# Nanobody substitutions against a Bacillales phosphoesterase

The target is a phosphoesterase from Bacillales: MKIIVMSDSHGDQETVKAVSSLSGDATFHCGDSELSFDDPLLENIHTVRGNCDLDSRFPSSVLVEVGNKKVLAVHGHEHDVKRSLMMLYYTAKEQGADIVLFGHSHLYGAEMKDSILFLNPGSTRRPRGGREATYAVIEWDETVRVSFCNIKGELVDSVEMKNLL

The starting nanobody, numbered sequentially rather than by an antibody scheme: QVQLQESGGGLVQAGGSLRLSCAAAGRSVDDYYMGWFRQAPGKEREFVGTMGKGGSSRYYADSVKGRFIISRDNAKNTVYLQMNSLKPEDTAVYYCAASKVLRYEPSAYDYWGQGTQVTVSS

In silico complex, binder last:
């Protein structure tokens, strides 16, 4: 199974178009797209509302089954993710999520807690911490591989995990 | 271009189960987001769930998640809605629909079945 994850594109339509053209079993945008809910660029993307999104038709969260895994996507601005993942962790446990996607901080990263993968793809436009603009690819079969790619599709960082269950 | 036909509706007791079928002809179900919708008397048609192209992803409305399961059989070009733990509130006409795009509103779906009645008695 393979999912494509982006976030915090802040009106960068070209990058959203390029990342959404990648092949995967599902594609997610974790919010702050600053696009209209019915924008054609979002037609094949599970997109949530971020704090900078004016269009209230975006859901605050989505829970999508991909293969046999439950993928929760939120923006994270209502979960205090800049301080801690604890609120997001309790939300994930309540919803039975195996994978949690979030944005808001513009800092890419992956962390496993209690067999739940927490992933921020970073920002496609406004990265923080001196890092490149990124999106993420999550692949799983027997193991889990997280790849962070720059907007040119080049690998920036990766993590492999053996115990996603 | 794709033709859709629902079947499997009927009367069931609360707590019971039904499986709806959506047979497709003309095009493969793999080419579409295959959606299920329902319309209770006097209400607007509402989203129930969708299956992504290729069938590896599924998304459900909050009111049905954990109770309803979308599946498919590619050899029969058919999508299923397994409805478990049925409640009287699930009483509606159920529709199968197909779209080239991922959306949750009925207006985004180009192809529709005729509907099948599900009645859940207390």
């Amino acid at each position: 199974m393979k999912i494509i994850v982006m976030s915090d594109s802040h009106g960068d339509q070209e990058t959203v178009k390029a990342v959404s053209s990648l092949s995967g079993d599902a594609t997610f945008h974790c919010g702050d797209s600053e696009l209209s809910f019915d924008d054609p660029l979002l037609e094949n993307i599970h997109t949530v509302r971020g704090n900078c999104d004016l269009d209230s038709r975006f859901p605050s969260s989505v829970l999508v089954e991909v293969g046999n895994k439950k993928v929760l996507a939120v923006h994270g601005h209502e979960h205090d993710v800049k301080r801690s993942l604890m609120m997001l962790y309790y939300t994930a446990k309540e919803q039975g999520a195996d994978i949690v996607l979030f944005g808001h901080s513009h800092l890419y990263g992956a962390e496993m807690k209690d067999s739940i993968l927490f992933l921020n793809p970073g920002s496609t436009r406004r990265p923080r911490g001196g890092r490149e603009a990124t999106y993420a690819v999550i692949e799983w079969d027997e193991t889990v591989r997280v790849s962070f790619c720059n907007i040119k599709g080049e690998l920036v960082d990766s993590v492999e995990m053996k115990n996603l269950l | 271009q794709v033709q859709l036909q629902e079947s499997g509706g009927g009367l069931v007791q609360a707590g019971g189960s039904l499986r709806l079928s959506c047979a497709a002809a003309g095009r493969s179900v793999d080419d579409y987001y295959m959606g299920w919708f329902r319309q209770a008397p006097g209400k607007e048609r509402e989203f129930v769930g969708t299956m992504g192209k290729g069938g590896s992803s599924r998304y459900y409305a909050d009111s049905v998640k954990g109770r309803f399961i979308i599946s498919r059989d590619n050899a029969k070009n058919t999508v299923y809605l397994q409805m478990n733990s049925l409640k009287p509130e699930d009483t509606a006409v159920y529709y199968c629909a197909a779209s080239k795009v991922l959306r949750y509103e009925p207006s985004a779906y180009d192809y529709w079945g005729q509907g099948t009645q599900v009645t859940v008695s207390s």

All structures and binding outcomes here come from computation, not measurement.

## Around the target's Glu43 and Asn44

The first design is Lys53Pro + Arg103Lys, and predicted affinity decreases sharply from the starting nanobody, our initial template. In that template, CDR2's Lys53 has no lasting contact, while CDR3's Arg103 lies against target Asp38 and Glu43 and hydrogen-bonds to the Asp39 backbone. The variant cannot be placed reliably. Proline may distort CDR2, or lysine may poorly replace arginine's broad hydrogen-bonding group.

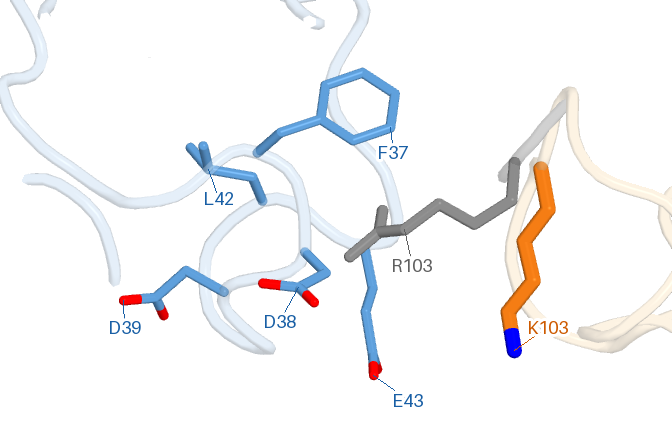
Arg103Lys overlaid on the template's pose near target Asp38, Asp39 and Glu43, with the old side chain gray, the new one orange and target residues blue. Dashes in these pictures mark polar contacts in a single prediction; a bond that most other predictions lack is treated as absent in the text.

With Tyr33Asn in CDR1, the modelled interaction gets stronger. Tyrosine touches and hydrogen-bonds to target Asn44, whereas asparagine only grazes it. Meanwhile, binder Leu102 gains a backbone hydrogen bond with Asn44 and binder Tyr104 settles against target His46, although some contacts elsewhere disappear. Perhaps removing the ring lets CDR3 seat differently. This becomes the template.

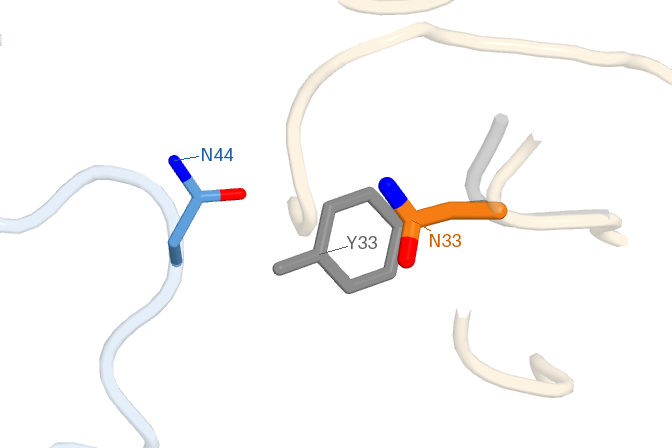
Tyr33Asn beside target Asn44.

Leu102Asn + Glu105Asn decreases predicted affinity. In CDR3, Leu102 rests against target Asn44 and His46. Asparagine hydrogen-bonds to His46 instead of packing there, and the backbone pairing shifts from target Asn44 to Glu43. Position 105 hardly reaches the target either way. Lost nonpolar contact is a plausible cost, though the pair is not separated, and the template stays.

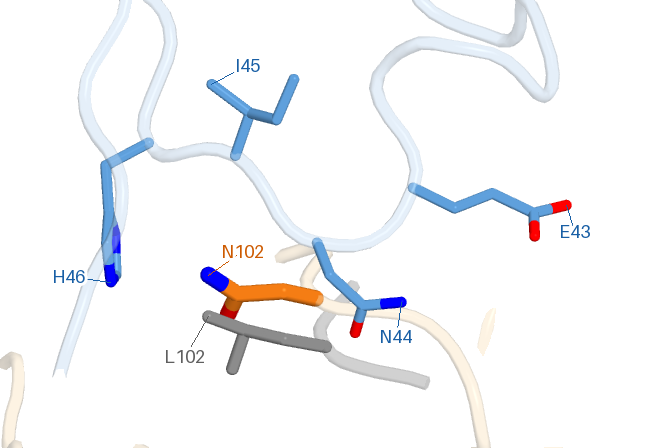
Leu102Asn beside target Glu43, Asn44, Ile45 and His46.

For Ser57Trp + Leu102Ile, predicted affinity increases. CDR2's Ser57 only skims the surface, but tryptophan spreads across target His46, Val64 and Val66. Ile102 touches target Asn44, Ile45 and His46, pairing its backbone with Glu43, and binder Lys53 gains a hydrogen bond to Asn44. Both substitutions plausibly bury more nonpolar surface, so neither gets sole credit. Both enter the template.

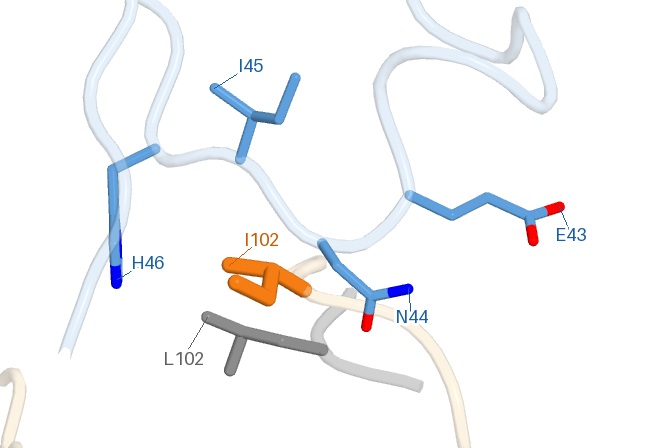
Leu102Ile beside target Glu43, Asn44, Ile45 and His46.

## CDR2 and the target strand around Glu65

Arg58Thr makes the modelled interaction much weaker. Binder Arg58 holds target Glu65 through both backbone hydrogen bonding and a salt bridge. Threonine keeps the backbone pairing but has no charge to offer, which suggests that the side chain matters too. The template keeps arginine.

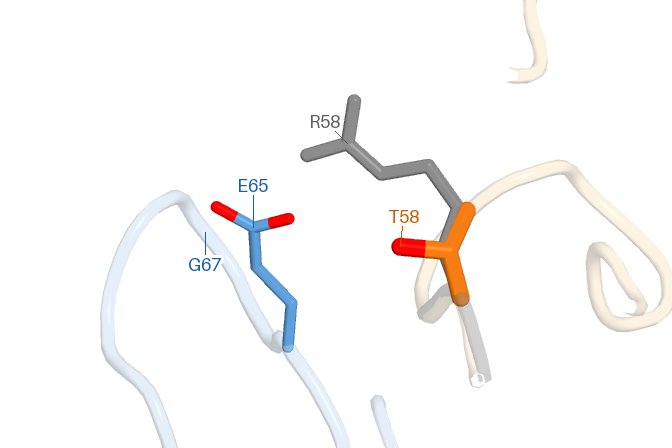
Arg58Thr near target Glu65 and Gly67.

Predicted affinity decreases steeply with Trp57Tyr, so tryptophan stays. Its double ring covers target His46, Val64 and Val66, while the tyrosine design has no dependable pose. A smaller ring with a polar hydroxyl may suit this largely nonpolar patch poorly.

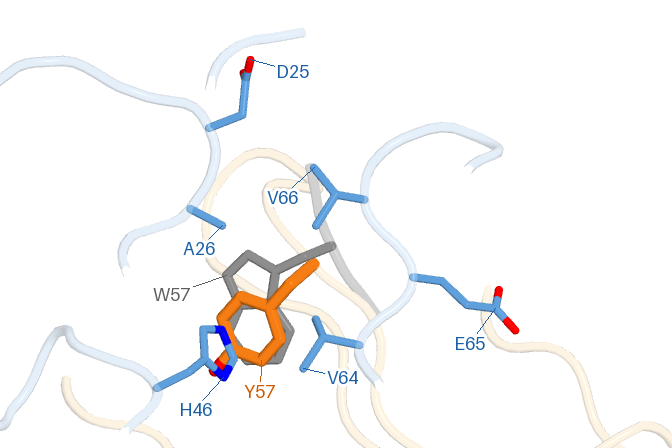
Trp57Tyr overlaid on the template's pose near target His46, Val64 and Val66.

Next comes Lys53Ser + Arg58Thr, and the modelled interaction again gets far weaker. The template's links from Lys53 to target Asn44 and from Arg58 to target Glu65 are both at stake, and no trustworthy complex emerges. Arg58Thr is already costly alone, so this says little about serine. Neither is kept.

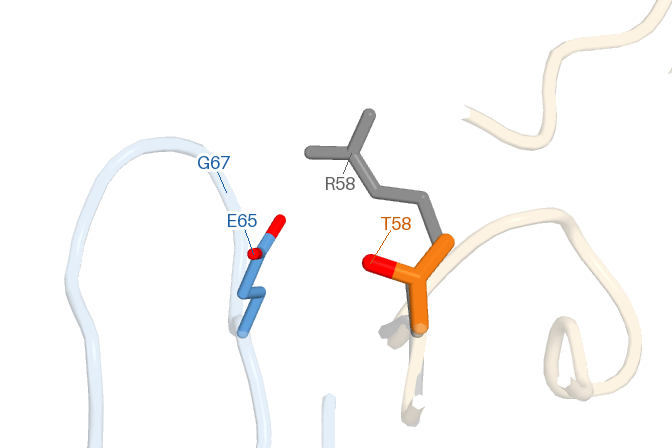
Arg58Thr, from the double substitution, overlaid on the template's pose near target Glu65 and Gly67.

Ser56His decreases predicted affinity and is dropped. Binder Ser56 sits against target Asp25, hydrogen-bonds to its backbone and pairs backbones with target Gly67. Histidine keeps the Asp25 contact and Gly67 pairing, but its hydrogen bond goes to the Asp25 side chain. A small residue may fit this loop better, though the contacts differ little.

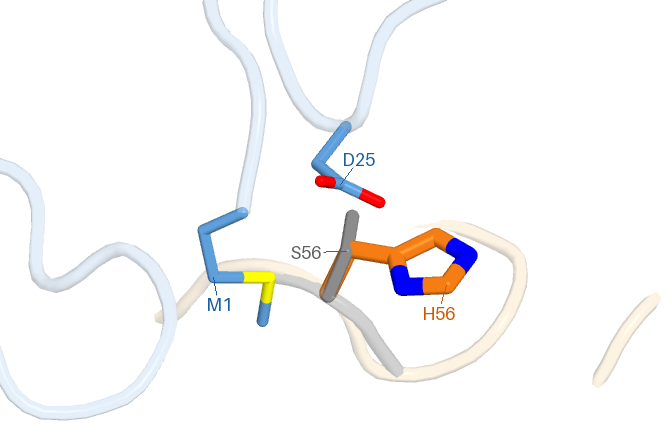
Ser56His near target Met1 and Asp25.

Tyr59Arg leaves predicted affinity essentially unchanged. Binder Tyr59 touches target Val62 and Leu63, and arginine retains only Val62. Elsewhere, framework Lys65 gains a hydrogen bond to target Gln95, while binder Arg103 loses one to the target's Phe37 backbone. The ring appears dispensable, but the template stays as it is.

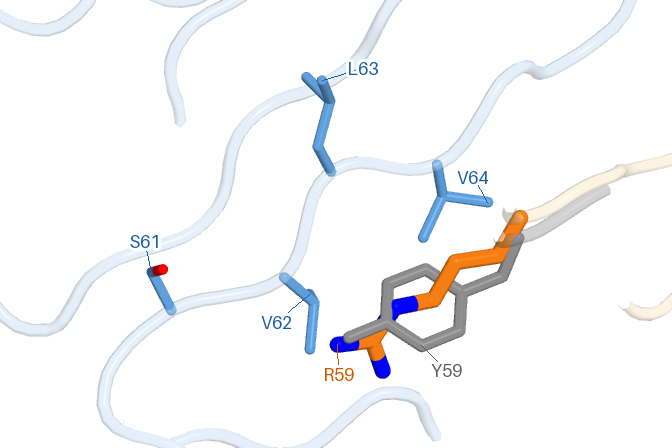
Tyr59Arg near target Val62, Leu63 and Val64.

With Arg58Val, the modelled interaction gets much weaker and the template stands. Valine cannot reproduce arginine's salt bridge to target Glu65, and the pose becomes uncertain. Like threonine, it is short, uncharged and branched next to the backbone, a combination that seems unsuited here.

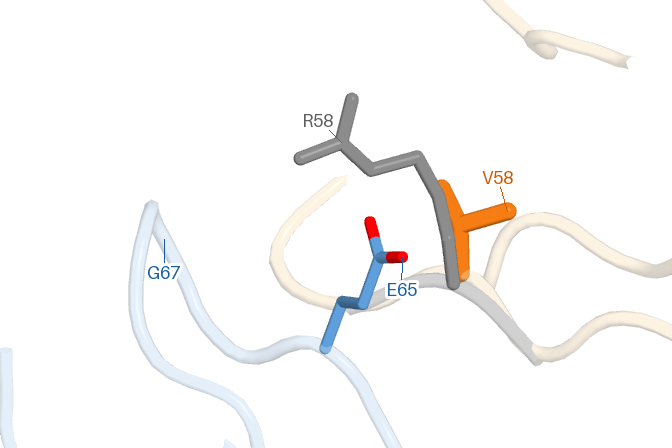
Arg58Val overlaid on the template's pose near target Glu65 and Gly67.

## CDR2 and CDR3 near the target's Asn44 and His46

Lys53Tyr + Ile102Asn brings a decrease in predicted affinity and is not kept. Tyr53 makes no persistent contact, giving up lysine's hydrogen bond to target Asn44. Asn102 keeps the backbone pairing with target Glu43 and hydrogen-bonds to His46, but loses isoleucine's packing against Ile45 and His46. This echoes the earlier asparagine design, although either substitution could be responsible.

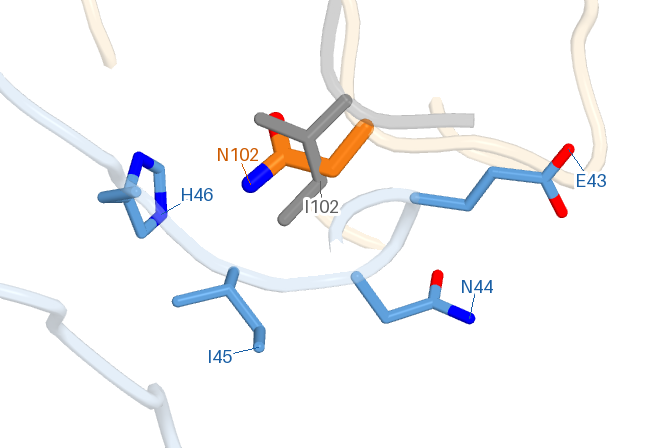
Ile102Asn beside target Glu43, Asn44, Ile45 and His46.

Lys53Phe alone decreases predicted affinity greatly, so lysine remains. Phenylalanine cannot supply the side-chain hydrogen bond to target Asn44, and no convincing pose results. That bond is probably only part of the story, since the Tyr53 design also loses it yet keeps a pose.

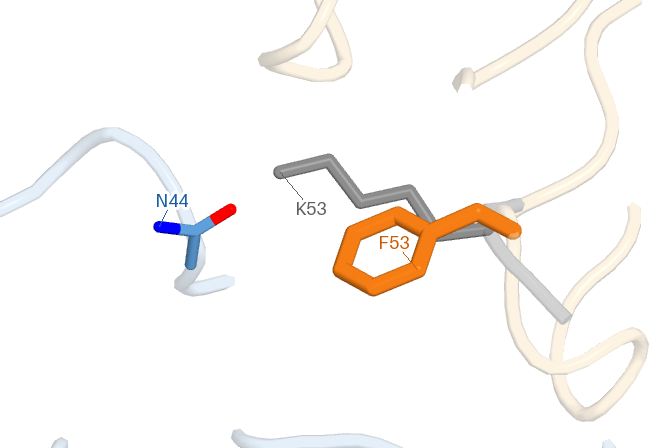
Lys53Phe overlaid on the template's pose near target Asn44.

Under Arg58Pro + Tyr104Glu, the modelled interaction gets far weaker. In the template, Arg58 pairs with target Glu65 and Tyr104 hydrogen-bonds to target His46; the variant has no reliable placement. Proline lacks both a positive charge and a backbone NH, while glutamate brings negative charge toward an acidic region. Either could hurt, and both are discarded.

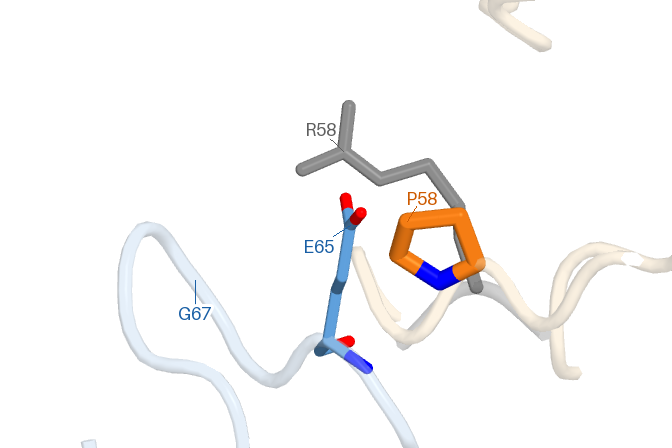
Arg58Pro overlaid on the template's pose near target Glu65 and Gly67.

## The target's Val62 strand and Phe37 loop

Tyr59Ile + Asp110Ala increases predicted affinity. Ile59 keeps tyrosine's contact with target Val62 but loses Leu63, and CDR3 position 110 has no regular contact before or after. Binder Arg103 gains a salt bridge to target Asp38. Isoleucine may suit the nonpolar strand, or removing a negative charge may help near an acidic surface. The two are carried forward together.

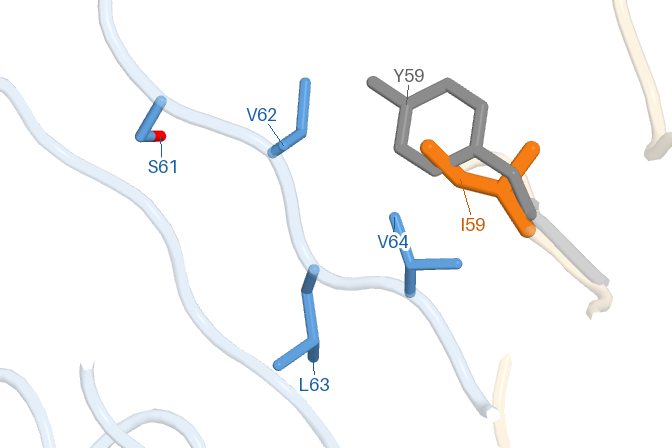
Tyr59Ile near target Val62, Leu63 and Val64.

Predicted affinity holds about level with Lys100Arg. Both side chains at this CDR3 position merely brush target Asn44, and the charge is conserved, which may explain the indifference. Binder Trp57 loses contact with target Val66 without evident cost. The template keeps lysine.

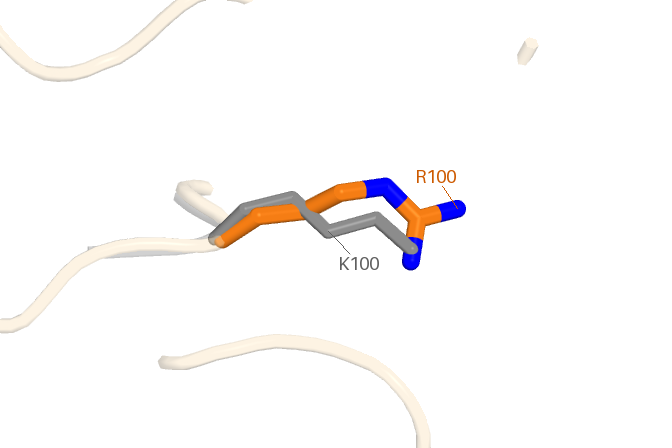
Lys100Arg, with no target residue close enough to be drawn.

Arg58His makes the modelled interaction weaker and is set aside. Both residues pair backbones with target Glu65, and this template's model shows no salt bridge there to lose. Binder Ile59 gains contact with target Val64 as Trp57 loses Val66. The contacts do not clearly explain the decline, though histidine lacks arginine's reach and dependable charge.

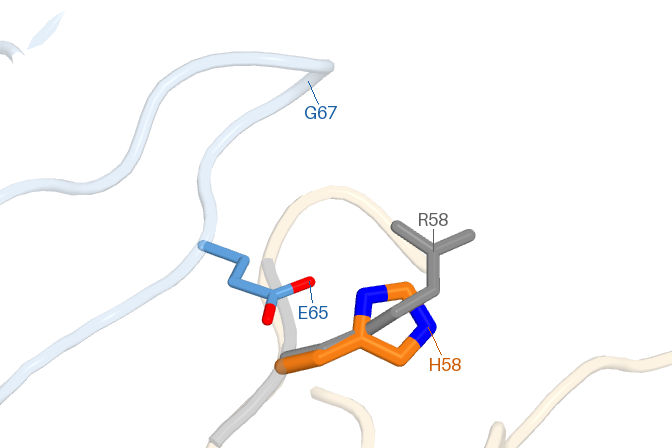
Arg58His near target Glu65 and Gly67.

Arg103Ser + Glu105Tyr gives roughly the same predicted affinity, but in a different pose. In the template, Arg103 contacts target Phe37 and Asp38, while Glu105 grazes Phe37. Now Ser103 hydrogen-bonds to target Glu111, and Tyr105 lies along target Arg83, Ser84 and Leu85, hydrogen-bonding to the Val81 backbone. The tie therefore does not show that Arg103 is dispensable at the original site. The template is unchanged.

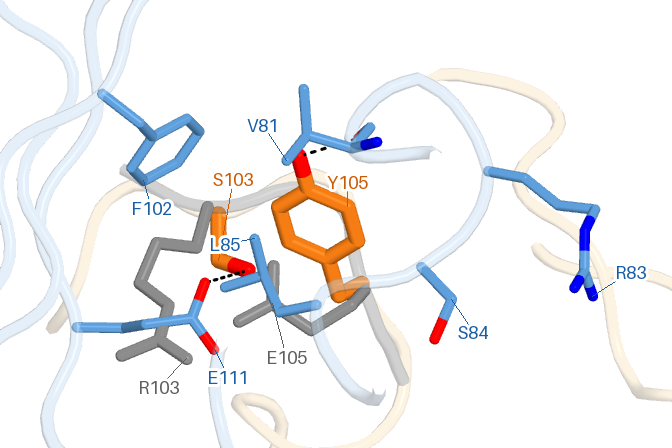
Arg103Ser + Glu105Tyr near target Val81, Arg83, Ser84, Leu85 and Glu111, with the old binder overlaid on the new pose.

With Glu105Val, the modelled interaction gets stronger. Glutamate scarcely meets target Phe37, whereas valine nestles against the ring. Binder Arg103 trades its salt bridge for packing against target Asp38 and hydrogen bonds to the Asp38 and Asp39 backbones. Replacing an acid with a small hydrophobic group plausibly suits an aromatic ring beside aspartates. Valine is kept.

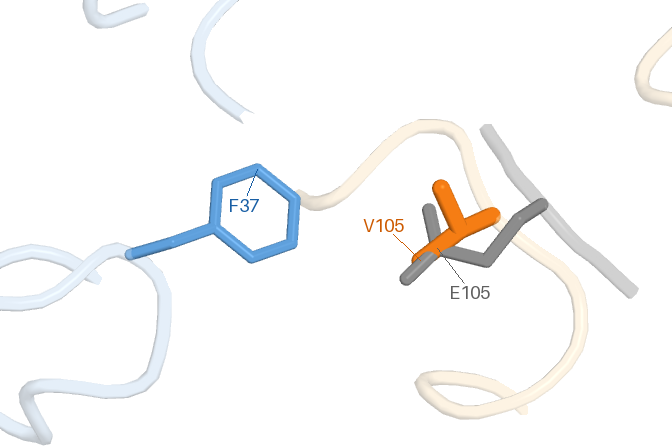
Glu105Val beside target Phe37.

## What the target asks of a binder

The best design carries Tyr33Asn + Ser57Trp + Tyr59Ile + Leu102Ile + Glu105Val + Asp110Ala. Its interface is modelled confidently, and its predicted affinity is far above the starting nanobody's.

Its sequence is: QVQLQESGGGLVQAGGSLRLSCAAAGRSVDDYNMGWFRQAPGKEREFVGTMGKGGSWRIYADSVKGRFIISRDNAKNTVYLQMNSLKPEDTAVYYCAASKVIRYVPSAYAYWGQGTQVTVSS

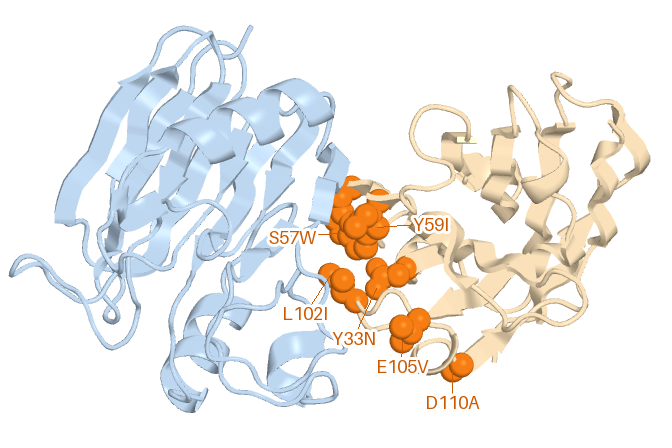
The whole final complex, with the target pale blue, the binder pale orange and side chains that differ from the start as orange spheres.

In CDR2, the predictions favor a small Ser56 beside target Asp25, a broad Trp57 over target His46, Val64 and Val66, and a long, positive Arg58 at target Glu65. Position 59 is more tolerant, with isoleucine ending up against target Val62 and Val64.

In CDR3, they favor nonpolar side chains at 102, along target Asn44 to His46, and at 105, against target Phe37. Arg103 hydrogen-bonds to the backbone of the target's Phe37 to Asp39 loop and Tyr104 to target His46, though neither is tested alone. In CDR1, asparagine is preferred to tyrosine at 33.

The predictions argue against replacing binder Arg58 or Lys53, swapping Trp57 for tyrosine, or putting histidine at 56. More tentatively, they discourage asparagine at 102 and acidic CDR3 side chains near the target's acidic loop.